Minibinder substitutions against a FAS1-like dehydratase domain

The target is a FAS1-like dehydratase domain-containing protein from Cystobacterineae.

Target sequence: MALDPKFVGRAYGPFTYEIGREKLREFSLILGGSVPSAGTFGEPPEHVSPLLYSQEAAQAGPYGDVIAFPSFAVVFAIRPFSAAIADPELGVDRVRLVHGEQELEFLGVMRPGDVLTTTGSITELYRKAGMDFLVVTTETRNAKGEPVVRGVWTAVIRPA

Starting binder: MDKSYEEILKEDVELLKSLVKKYIGKEPISIEEAYIILKMLAAFGDEIEIEVLPGNKMRFRRK

This is the structural model for those sequences.
Amino acid sequence: MALDPKFVGRAYGPFTYEIGREKLREFSLILGGSVPSAGTFGEPPEHVSPLLYSQEAAQAGPYGDVIAFPSFAVVFAIRPFSAAIADPELGVDRVRLVHGEQELEFLGVMRPGDVLTTTGSITELYRKAGMDFLVVTTETRNAKGEPVVRGVWTAVIRPA
Amino acid sequence: MDKSYEEILKEDVELLKSLVKKYIGKEPISIEEAYIILKMLAAFGDEIEIEVLPGNKMRFRRK
């Protein structure tokens, strides 16, 4: 089944995500290699700046609060891409998804309490070398309307 | 303590590469580490490439 290019421009969202303070802190500590057992964190990682997990240290820092590692953005920015893959009208067969890629551009920092809104749309649908390509472009904005992250999400699908 | 956002992005990618290497090498990972891998998954293959790109960008792709 070939993906119909009439779906270029189809929008998904808006999707809202509020950044939880403890979830952000846990993400930073886990990624930094803190002890993960028992679901608790006793000691901060030696190699991770306290700006990424300690409110006390970060309050006087350049961002006024802790900030997330950029990769945290995948948690919320993937939502329009996931919606496109799941769209029954588009007809993507997940079993035939053989390759994928994502590229994220970081335009602002992510802070605890940020309420983020992500929108996205299909920007390209094409067939090349016998494979179907689905490209979804996303943009995430904070409550002030400022851009925080933009994404380009590509699925490569083997046709039936 | 002052790190530029570019330095934070590079550190992020290096930490992610280390986690992916554990996963691909089938070393034991914690439930919390598995959560991070699952949240990062837009694509899977036998190898995952993670790159820092000019302009505060990060790319994940199947190699």
């Amino acid at each position: 089944m070939a993906l119909d290019p009439k779906f270029v421009g189809r929008a998904y969202g808006p999707f809202t995500y509020e950044i939880g303070r403890e979830k952000l802190r846990e993400f930073s500590l886990i990624l930094g290699g803190s002890v993960p057992s028992a679901g608790t964190f006793g000691e901060p990682p030696e190699h991770v700046s306290p700006l990424l997990y300690s409110q006390e240290a970060a309050q006087a820092g350049p961002y006024g609060d802790v900030i997330a590692f950029p990769s945290f953005a995948v948690v919320f920015a993937i939502r329009p891409f996931s919606a496109a893959i799941a769209d029954p009208e588009l007809g993507v067969d997940r079993v035939r998804l053989v390759h994928g890629e994502q590229e994220l551009e970081f335009l602002g920092v992510m802070r605890p309490g940020d309420v983020l809104t992500t929108t996205g749309s299909i920007t390209e649908l094409y067939r090349k070398a016998g494979m179907d390509f689905l490209v979804v472009t996303t943009e995430t904005r904070n409550a002030k309307g400022e851009p925080v992250v933009r994404g380009v999400w590509t699925a490569v699908i083997r046709p039936a | 303590m002052d790190k530029s956002y570019e330095e934070i992005l590079k550190e992020d990618v290096e930490l992610l590469k280390s986690l992916v290497k554990k996963y691909i090498g089938k070393e034991p990972i914690s439930i919390e580490e598995a959560y991070i891998i699952l949240k990062m998954l837009a694509a899977f293959g036998d190898e995952i490439e993670i790159e820092v790109l000019p302009g505060n960008k990060m790319r994940f792709r199947r190699k």

Every structure and binding outcome here is computed rather than measured.

Round 1 makes Leu15Ile and Lys39Ile, and our model suggests they hinder recognition of the target. Leu15, in the binder's first helix, rests against target Leu31 and Phe69, while Lys39, in the second, grazes target Val74 and Val75. Beta-branched isoleucine may fit these helical sites poorly, but the variant has no reliable pose to check. The starting design remains the incumbent, the best so far and the base for the next round.

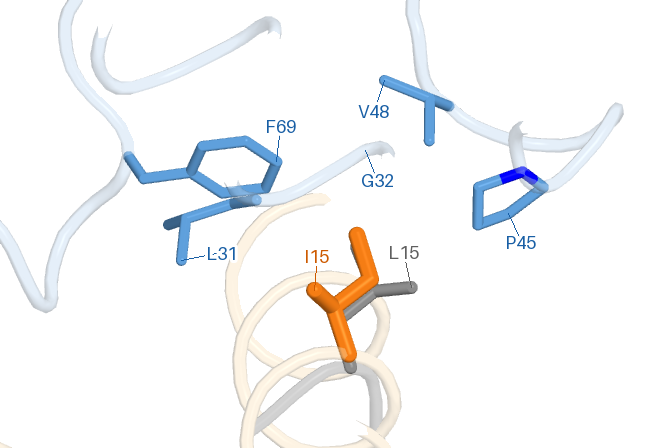
Leu15Ile, with the old side chain gray, the new one orange, and target residues including Leu31 and Phe69 blue. Throughout, dashed lines are the polar contacts of just the one model drawn; only those that persist from model to model count as bonds in the text.

In round 2, Glu32Ala with Phe44Asp likely loses to the incumbent on predicted binding. Glu32 in the second helix touches target Ile30, which alanine may not reach, while loop residue Phe44 has no stable partner. The variant cannot be placed confidently, so the cause stays open.

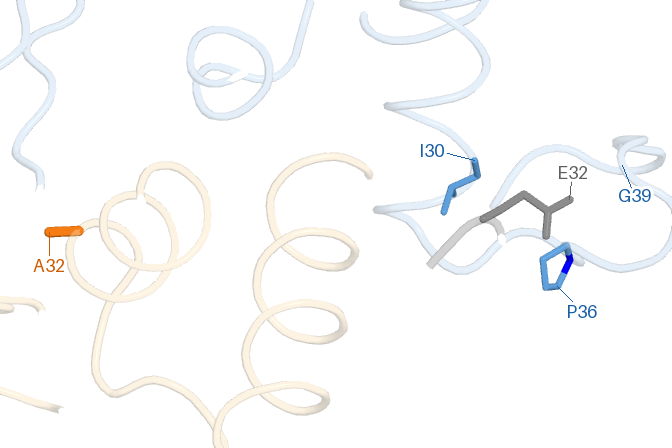
Glu32Ala overlaid on the earlier pose, near target Ile30 and Pro36.

Round 3 combines Lys39Arg, Met40Val, Ala43Gly and Lys57Arg, which in the model seem to strongly favor complex formation. Where lysine only grazed, Arg39 lies against target Val75 and hydrogen bonds to its backbone. Val40 keeps target Val74 and trades methionine's contacts with Ser71 and Gln102 for the nonpolar Phe27. Gly43 brushes target His99, and its neighbor Phe44 now meets target Glu101 and Gln102. On the binder's second strand, Arg57 adds a salt bridge to target Glu103, suiting that acidic stretch. No single substitution can be credited, and all four pass into the new incumbent.

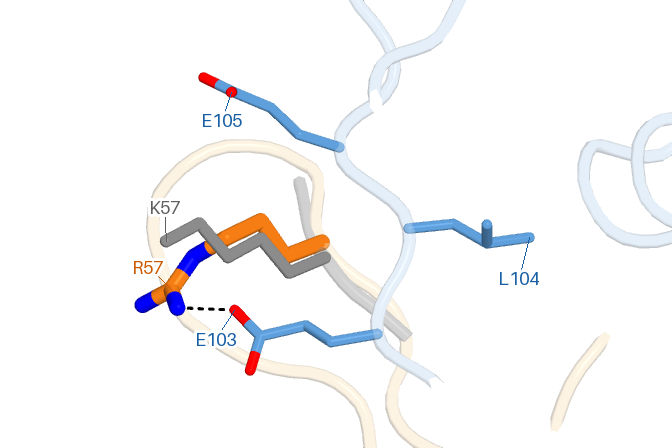
Lys57Arg beside target Glu103, Leu104 and Glu105.

Round 4 tries Asp12Val and Asn56Met, predicted to be highly detrimental to binding. Asp12, in the first helix, hydrogen bonds to both the backbone and side chain of target Ser71, which valine's side chain cannot do. Loop residue Asn56 bonds to target Phe106 through its backbone, so Asp12Val is the likelier culprit, though no dependable pose confirms it.

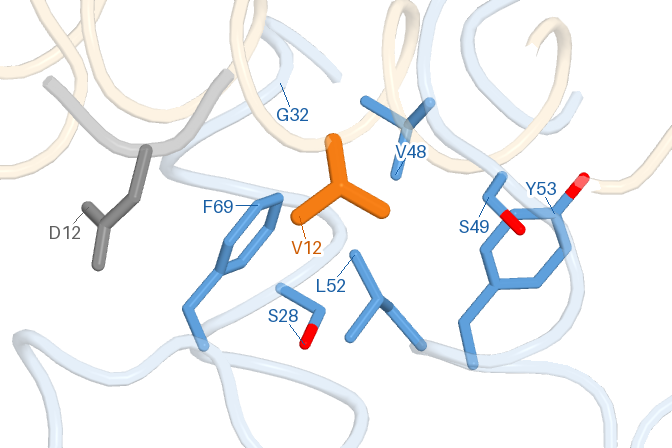
Asp12Val overlaid on the earlier pose, with target Val48, Leu52 and Phe69.

In round 5, computed binding by the Met1Leu, Asn56Ser variant trails the incumbent's by a wide margin. The binder's N-terminal residue exchanges target Val109 for Phe106, and Ser56 keeps the backbone bond to Phe106. Farther away, binder Glu32 loses target Ile30 and Pro36, and binder Ile36 swaps target Phe27 for Val75. A shifted second helix may explain the drop.

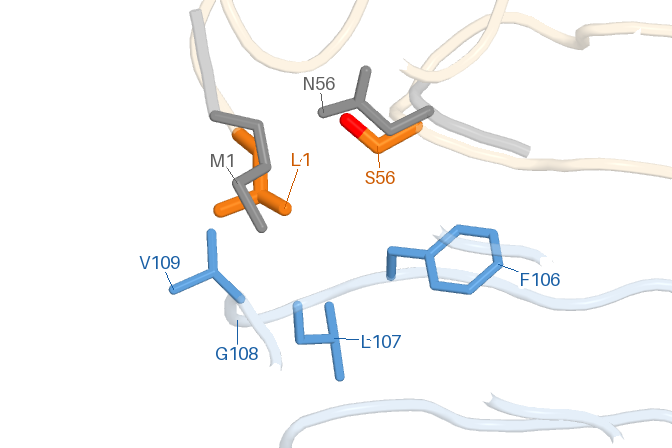
Met1Leu and Asn56Ser beside target Phe106 through Val109.

Round 6 makes Met1Leu, Ser4Glu, Leu15Ile and Phe44Met, and the prediction is much weaker binding. Leu1 again leaves target Val109, Glu4 lacks serine's hydrogen bond to target Tyr63, and Ile15 loses target Gly32. Met44 only skims the strand where phenylalanine covered target His99, Glu101 and Gln102. Several small losses plausibly add up.

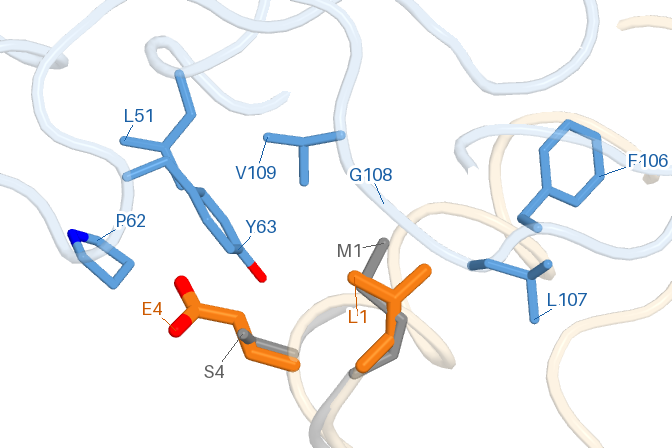
Met1Leu and Ser4Glu with target Tyr63 and Phe106 through Val109.

Round 7 brings Arg39Ser, Gly43Ser, Met58Phe and Arg59Ile, which our model suggests severely hinder recognition. In the incumbent's second strand, Met58 sits against target Ser71 and Phe106, and Arg59 forms salt bridges with target Glu101 and Glu103. Isoleucine removes that charge, a rigid ring may crowd position 58, and Ser39 is probably too short to reach target Val75. No trustworthy pose separates these explanations.

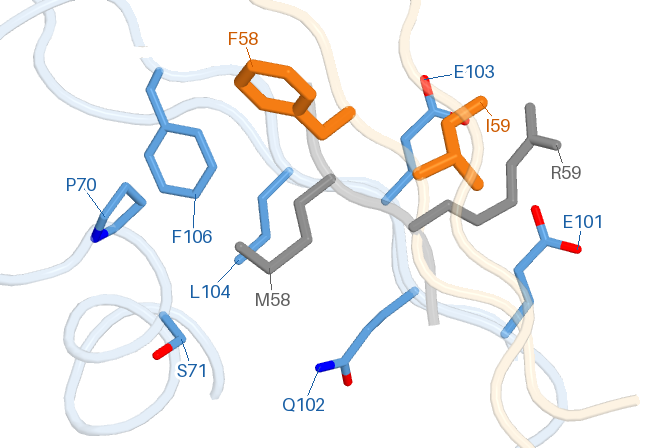
Met58Phe and Arg59Ile overlaid on the earlier pose, with target Ser71, Glu101, Glu103 and Phe106.

In round 8, Arg39Trp with Phe60Ser likely loses on modelled binding. Tryptophan spreads over target Lys23, Phe27, Phe72 and Val75 but gives up arginine's hydrogen bond. Ser60 keeps the backbone pairing with target Gln102 while shedding a large nonpolar side chain. Either loss might outweigh the added packing.

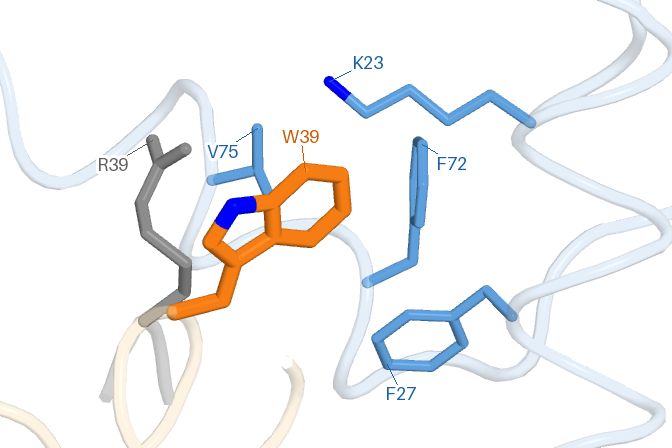
Arg39Trp among target Lys23, Phe27, Phe72 and Val75.

Round 9 pairs Arg57Lys with Phe60Ile, which seem to leave predicted complex formation about the same. Lys57 still touches target Leu104 and Glu105 but drops the salt bridge to Glu103, while Ile60 meets target Gln102 as phenylalanine did. Both may be harmless, or their effects may cancel. The incumbent stays.

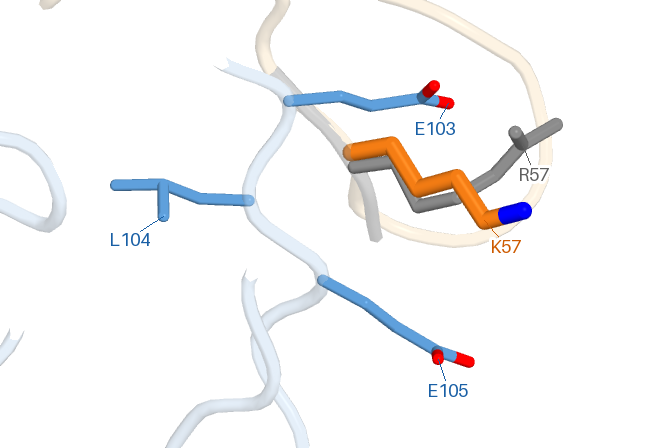
Arg57Lys beside target Glu103, Leu104 and Glu105.

Round 10 tests Phe44Ser and Arg62Val, computed to be very detrimental to binding. Ser44 gives up the ring's contacts with target His99, Glu101 and Gln102, and merely brushes Leu97 and Val98. Val62, on the second strand, retains the backbone bond to target Gly100 but loses Val98. Backbone pairing apparently needs side-chain packing around it.

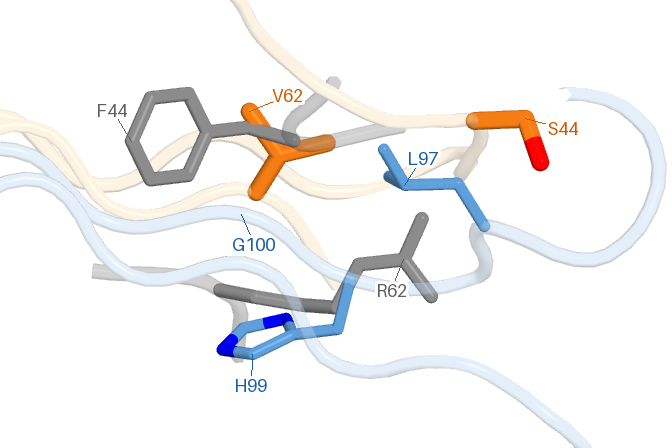
Phe44Ser and Arg62Val near target Leu97, His99 and Gly100, with the old binder overlaid on the new pose.

In round 11, expected binding by the Leu9Arg, Asp12Met, Glu32Asp, Ala42Gly variant falls far behind the incumbent's. With no reliable pose, only the old contacts offer clues. Arg9 would put a charge where leucine meets target Pro70 and Phe106, and Met12 cannot reproduce aspartate's bonds to target Ser71. Asp32 has less reach toward target Ile30, while Ala42 had little contact to lose.

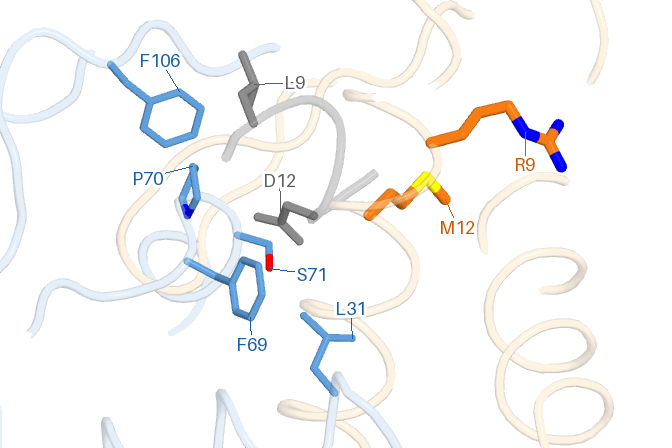
Asp12Met and Leu9Arg overlaid on the earlier pose, with target Pro70, Ser71 and Phe106.

Round 12 makes Leu15Met, Phe44Val, Arg59Ser and Arg62Leu, and the computed verdict is greatly weakened binding. The variant's placement is uncertain, but three substitutions face the same target strand. Removing both the Phe44 ring and the Arg59 salt bridges to target Glu101 and Glu103 could undermine that side, whatever Met15 does near target Leu31.

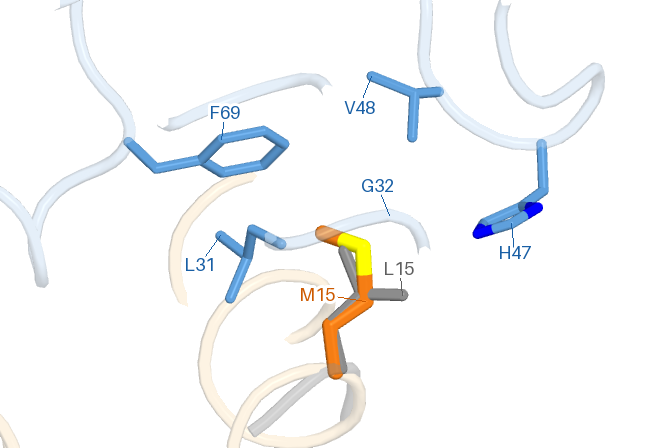
Leu15Met near target Leu31, Gly32 and Phe69.

Round 13 introduces Glu11Asn and Phe60Asn, which our model suggests hinder recognition. Asn11, in the first helix, turns a glancing contact into a hydrogen bond with the backbone of target His47. Asn60 still pairs with target Gln102, but binder Phe44 loses target Glu101 and Gln102, and binder Arg62 loses target Val98. Together with the serine and isoleucine results, this hints that position 60 prefers a hydrophobic side chain.

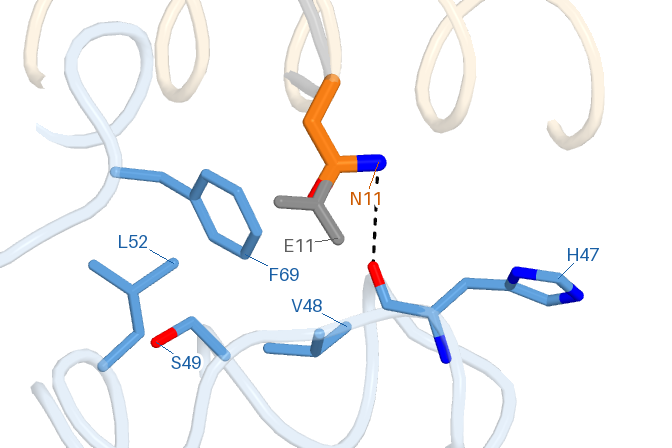
Glu11Asn near target His47, Val48, Ser49 and Phe69.

In round 14, the set Met1Phe, Ile8Val, Tyr35Asp and Leu53Tyr likely loses on predicted binding. Phe1 adds target Phe106, but the smaller Val8 keeps only target Pro70, losing Leu52 and Phe69. Asp35 lacks tyrosine's light touch on target Lys23, and Tyr53, in the first strand, lacks leucine's contact with target Glu103. Thinner packing is a plausible cause.

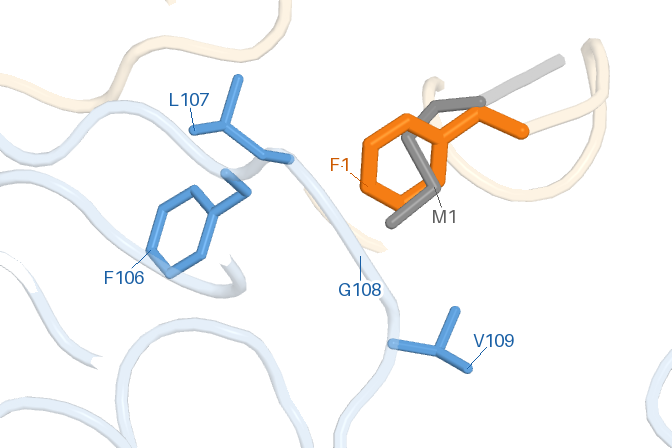
Met1Phe beside target Phe106 through Val109.

Round 15 combines Asp12Glu, Leu15Met, Arg39Gln and Gly43Ile, which seem to strongly disfavor the modelled complex. Glutamate keeps the charge but may be too long for the bonds to target Ser71. Gln39 has less reach toward target Val75, Ile43 adds bulk near target His99, and Met15 changes the shape facing target Leu31. No confident structure shows which matters.

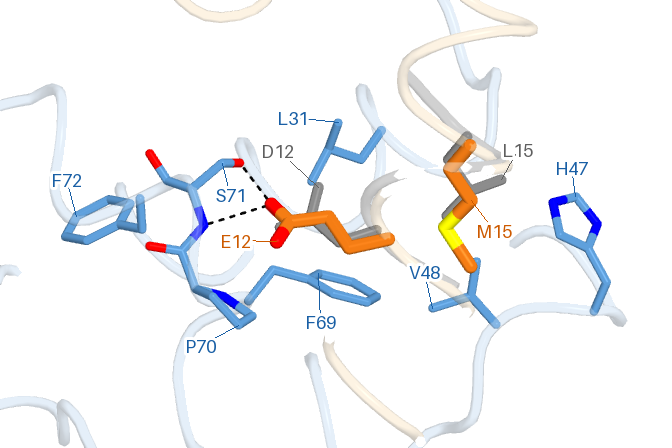
Asp12Glu and Leu15Met with target Leu31, Phe69, Pro70 and Ser71.

Round 16 tries Arg39Val and Val40Gln, predicted to be detrimental to binding. Val39 touches target Val74 and Val75 without arginine's hydrogen bond. Gln40 gains a bond to the backbone of target Ser71 but leaves Phe27. The new polar contact apparently does not repay those losses.

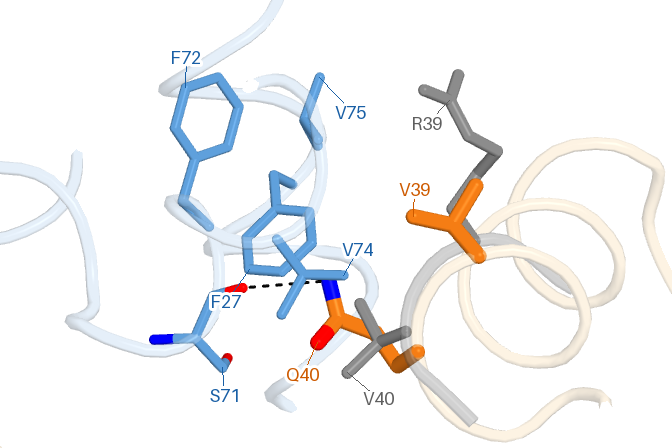
Val40Gln and Arg39Val with target Phe27, Ser71, Val74 and Val75.

In round 17, predicted binding by the Asn56Ser, Phe60Ile variant surpasses the incumbent's, and both substitutions are kept. The backbone bonds to target Phe106 and Gln102 persist. Binder Met1 gains target Phe106 and binder Phe44 gains target Gly100, while binder Ser4 loses its bond to target Tyr63. These modest shifts do not clearly explain the gain, and neither substitution is tested alone. Since Ser56 is acceptable here, Met1Leu becomes the stronger suspect in round 5.

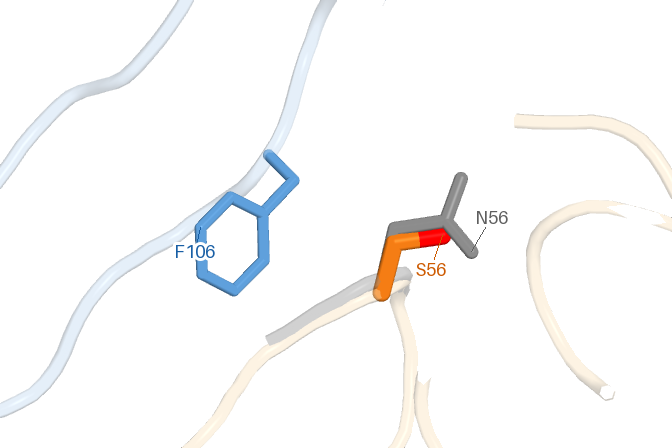
Asn56Ser beside target Phe106.

The best design overall carries Lys39Arg, Met40Val, Ala43Gly, Asn56Ser, Lys57Arg and Phe60Ile, and is predicted to bind far better than the start.

Its sequence: MDKSYEEILKEDVELLKSLVKKYIGKEPISIEEAYIILRVLAGFGDEIEIEVLPGSRMRIRRK

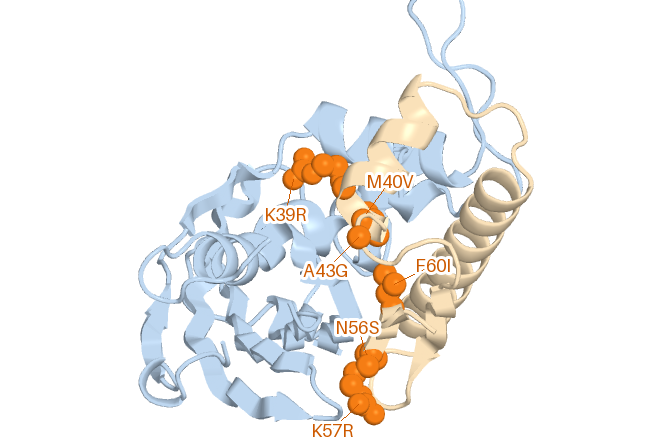
The final complex, with the target pale blue, the binder pale orange, and side chains that differ from the start as orange spheres.

The predictions favor a binder strand whose backbone pairs with target Gly100 through Phe106, with arginines at binder positions 57 and 59 facing the target's glutamates. Around it they favor Met58, a hydrophobic residue at 60, and a loop with small Gly43 and aromatic Phe44. In the first helix, they favor Asp12 bonded to target Ser71, with binder Tyr5, Ile8, Leu9 and Leu15 covering the nonpolar surface around target Leu31, Phe69, Pro70 and Phe106. In the second, they favor Arg39 reaching the backbone of target Val75, and a compact, nonpolar Val40 against target Phe27.

Because substitutions always come in groups, single-position lessons remain inferences. On that footing, the predictions argue against replacing binder Met1, Asp12, Leu15, Arg39 or Phe44, removing the charge at 59, or making 60 polar, even when the variant picks up a new contact.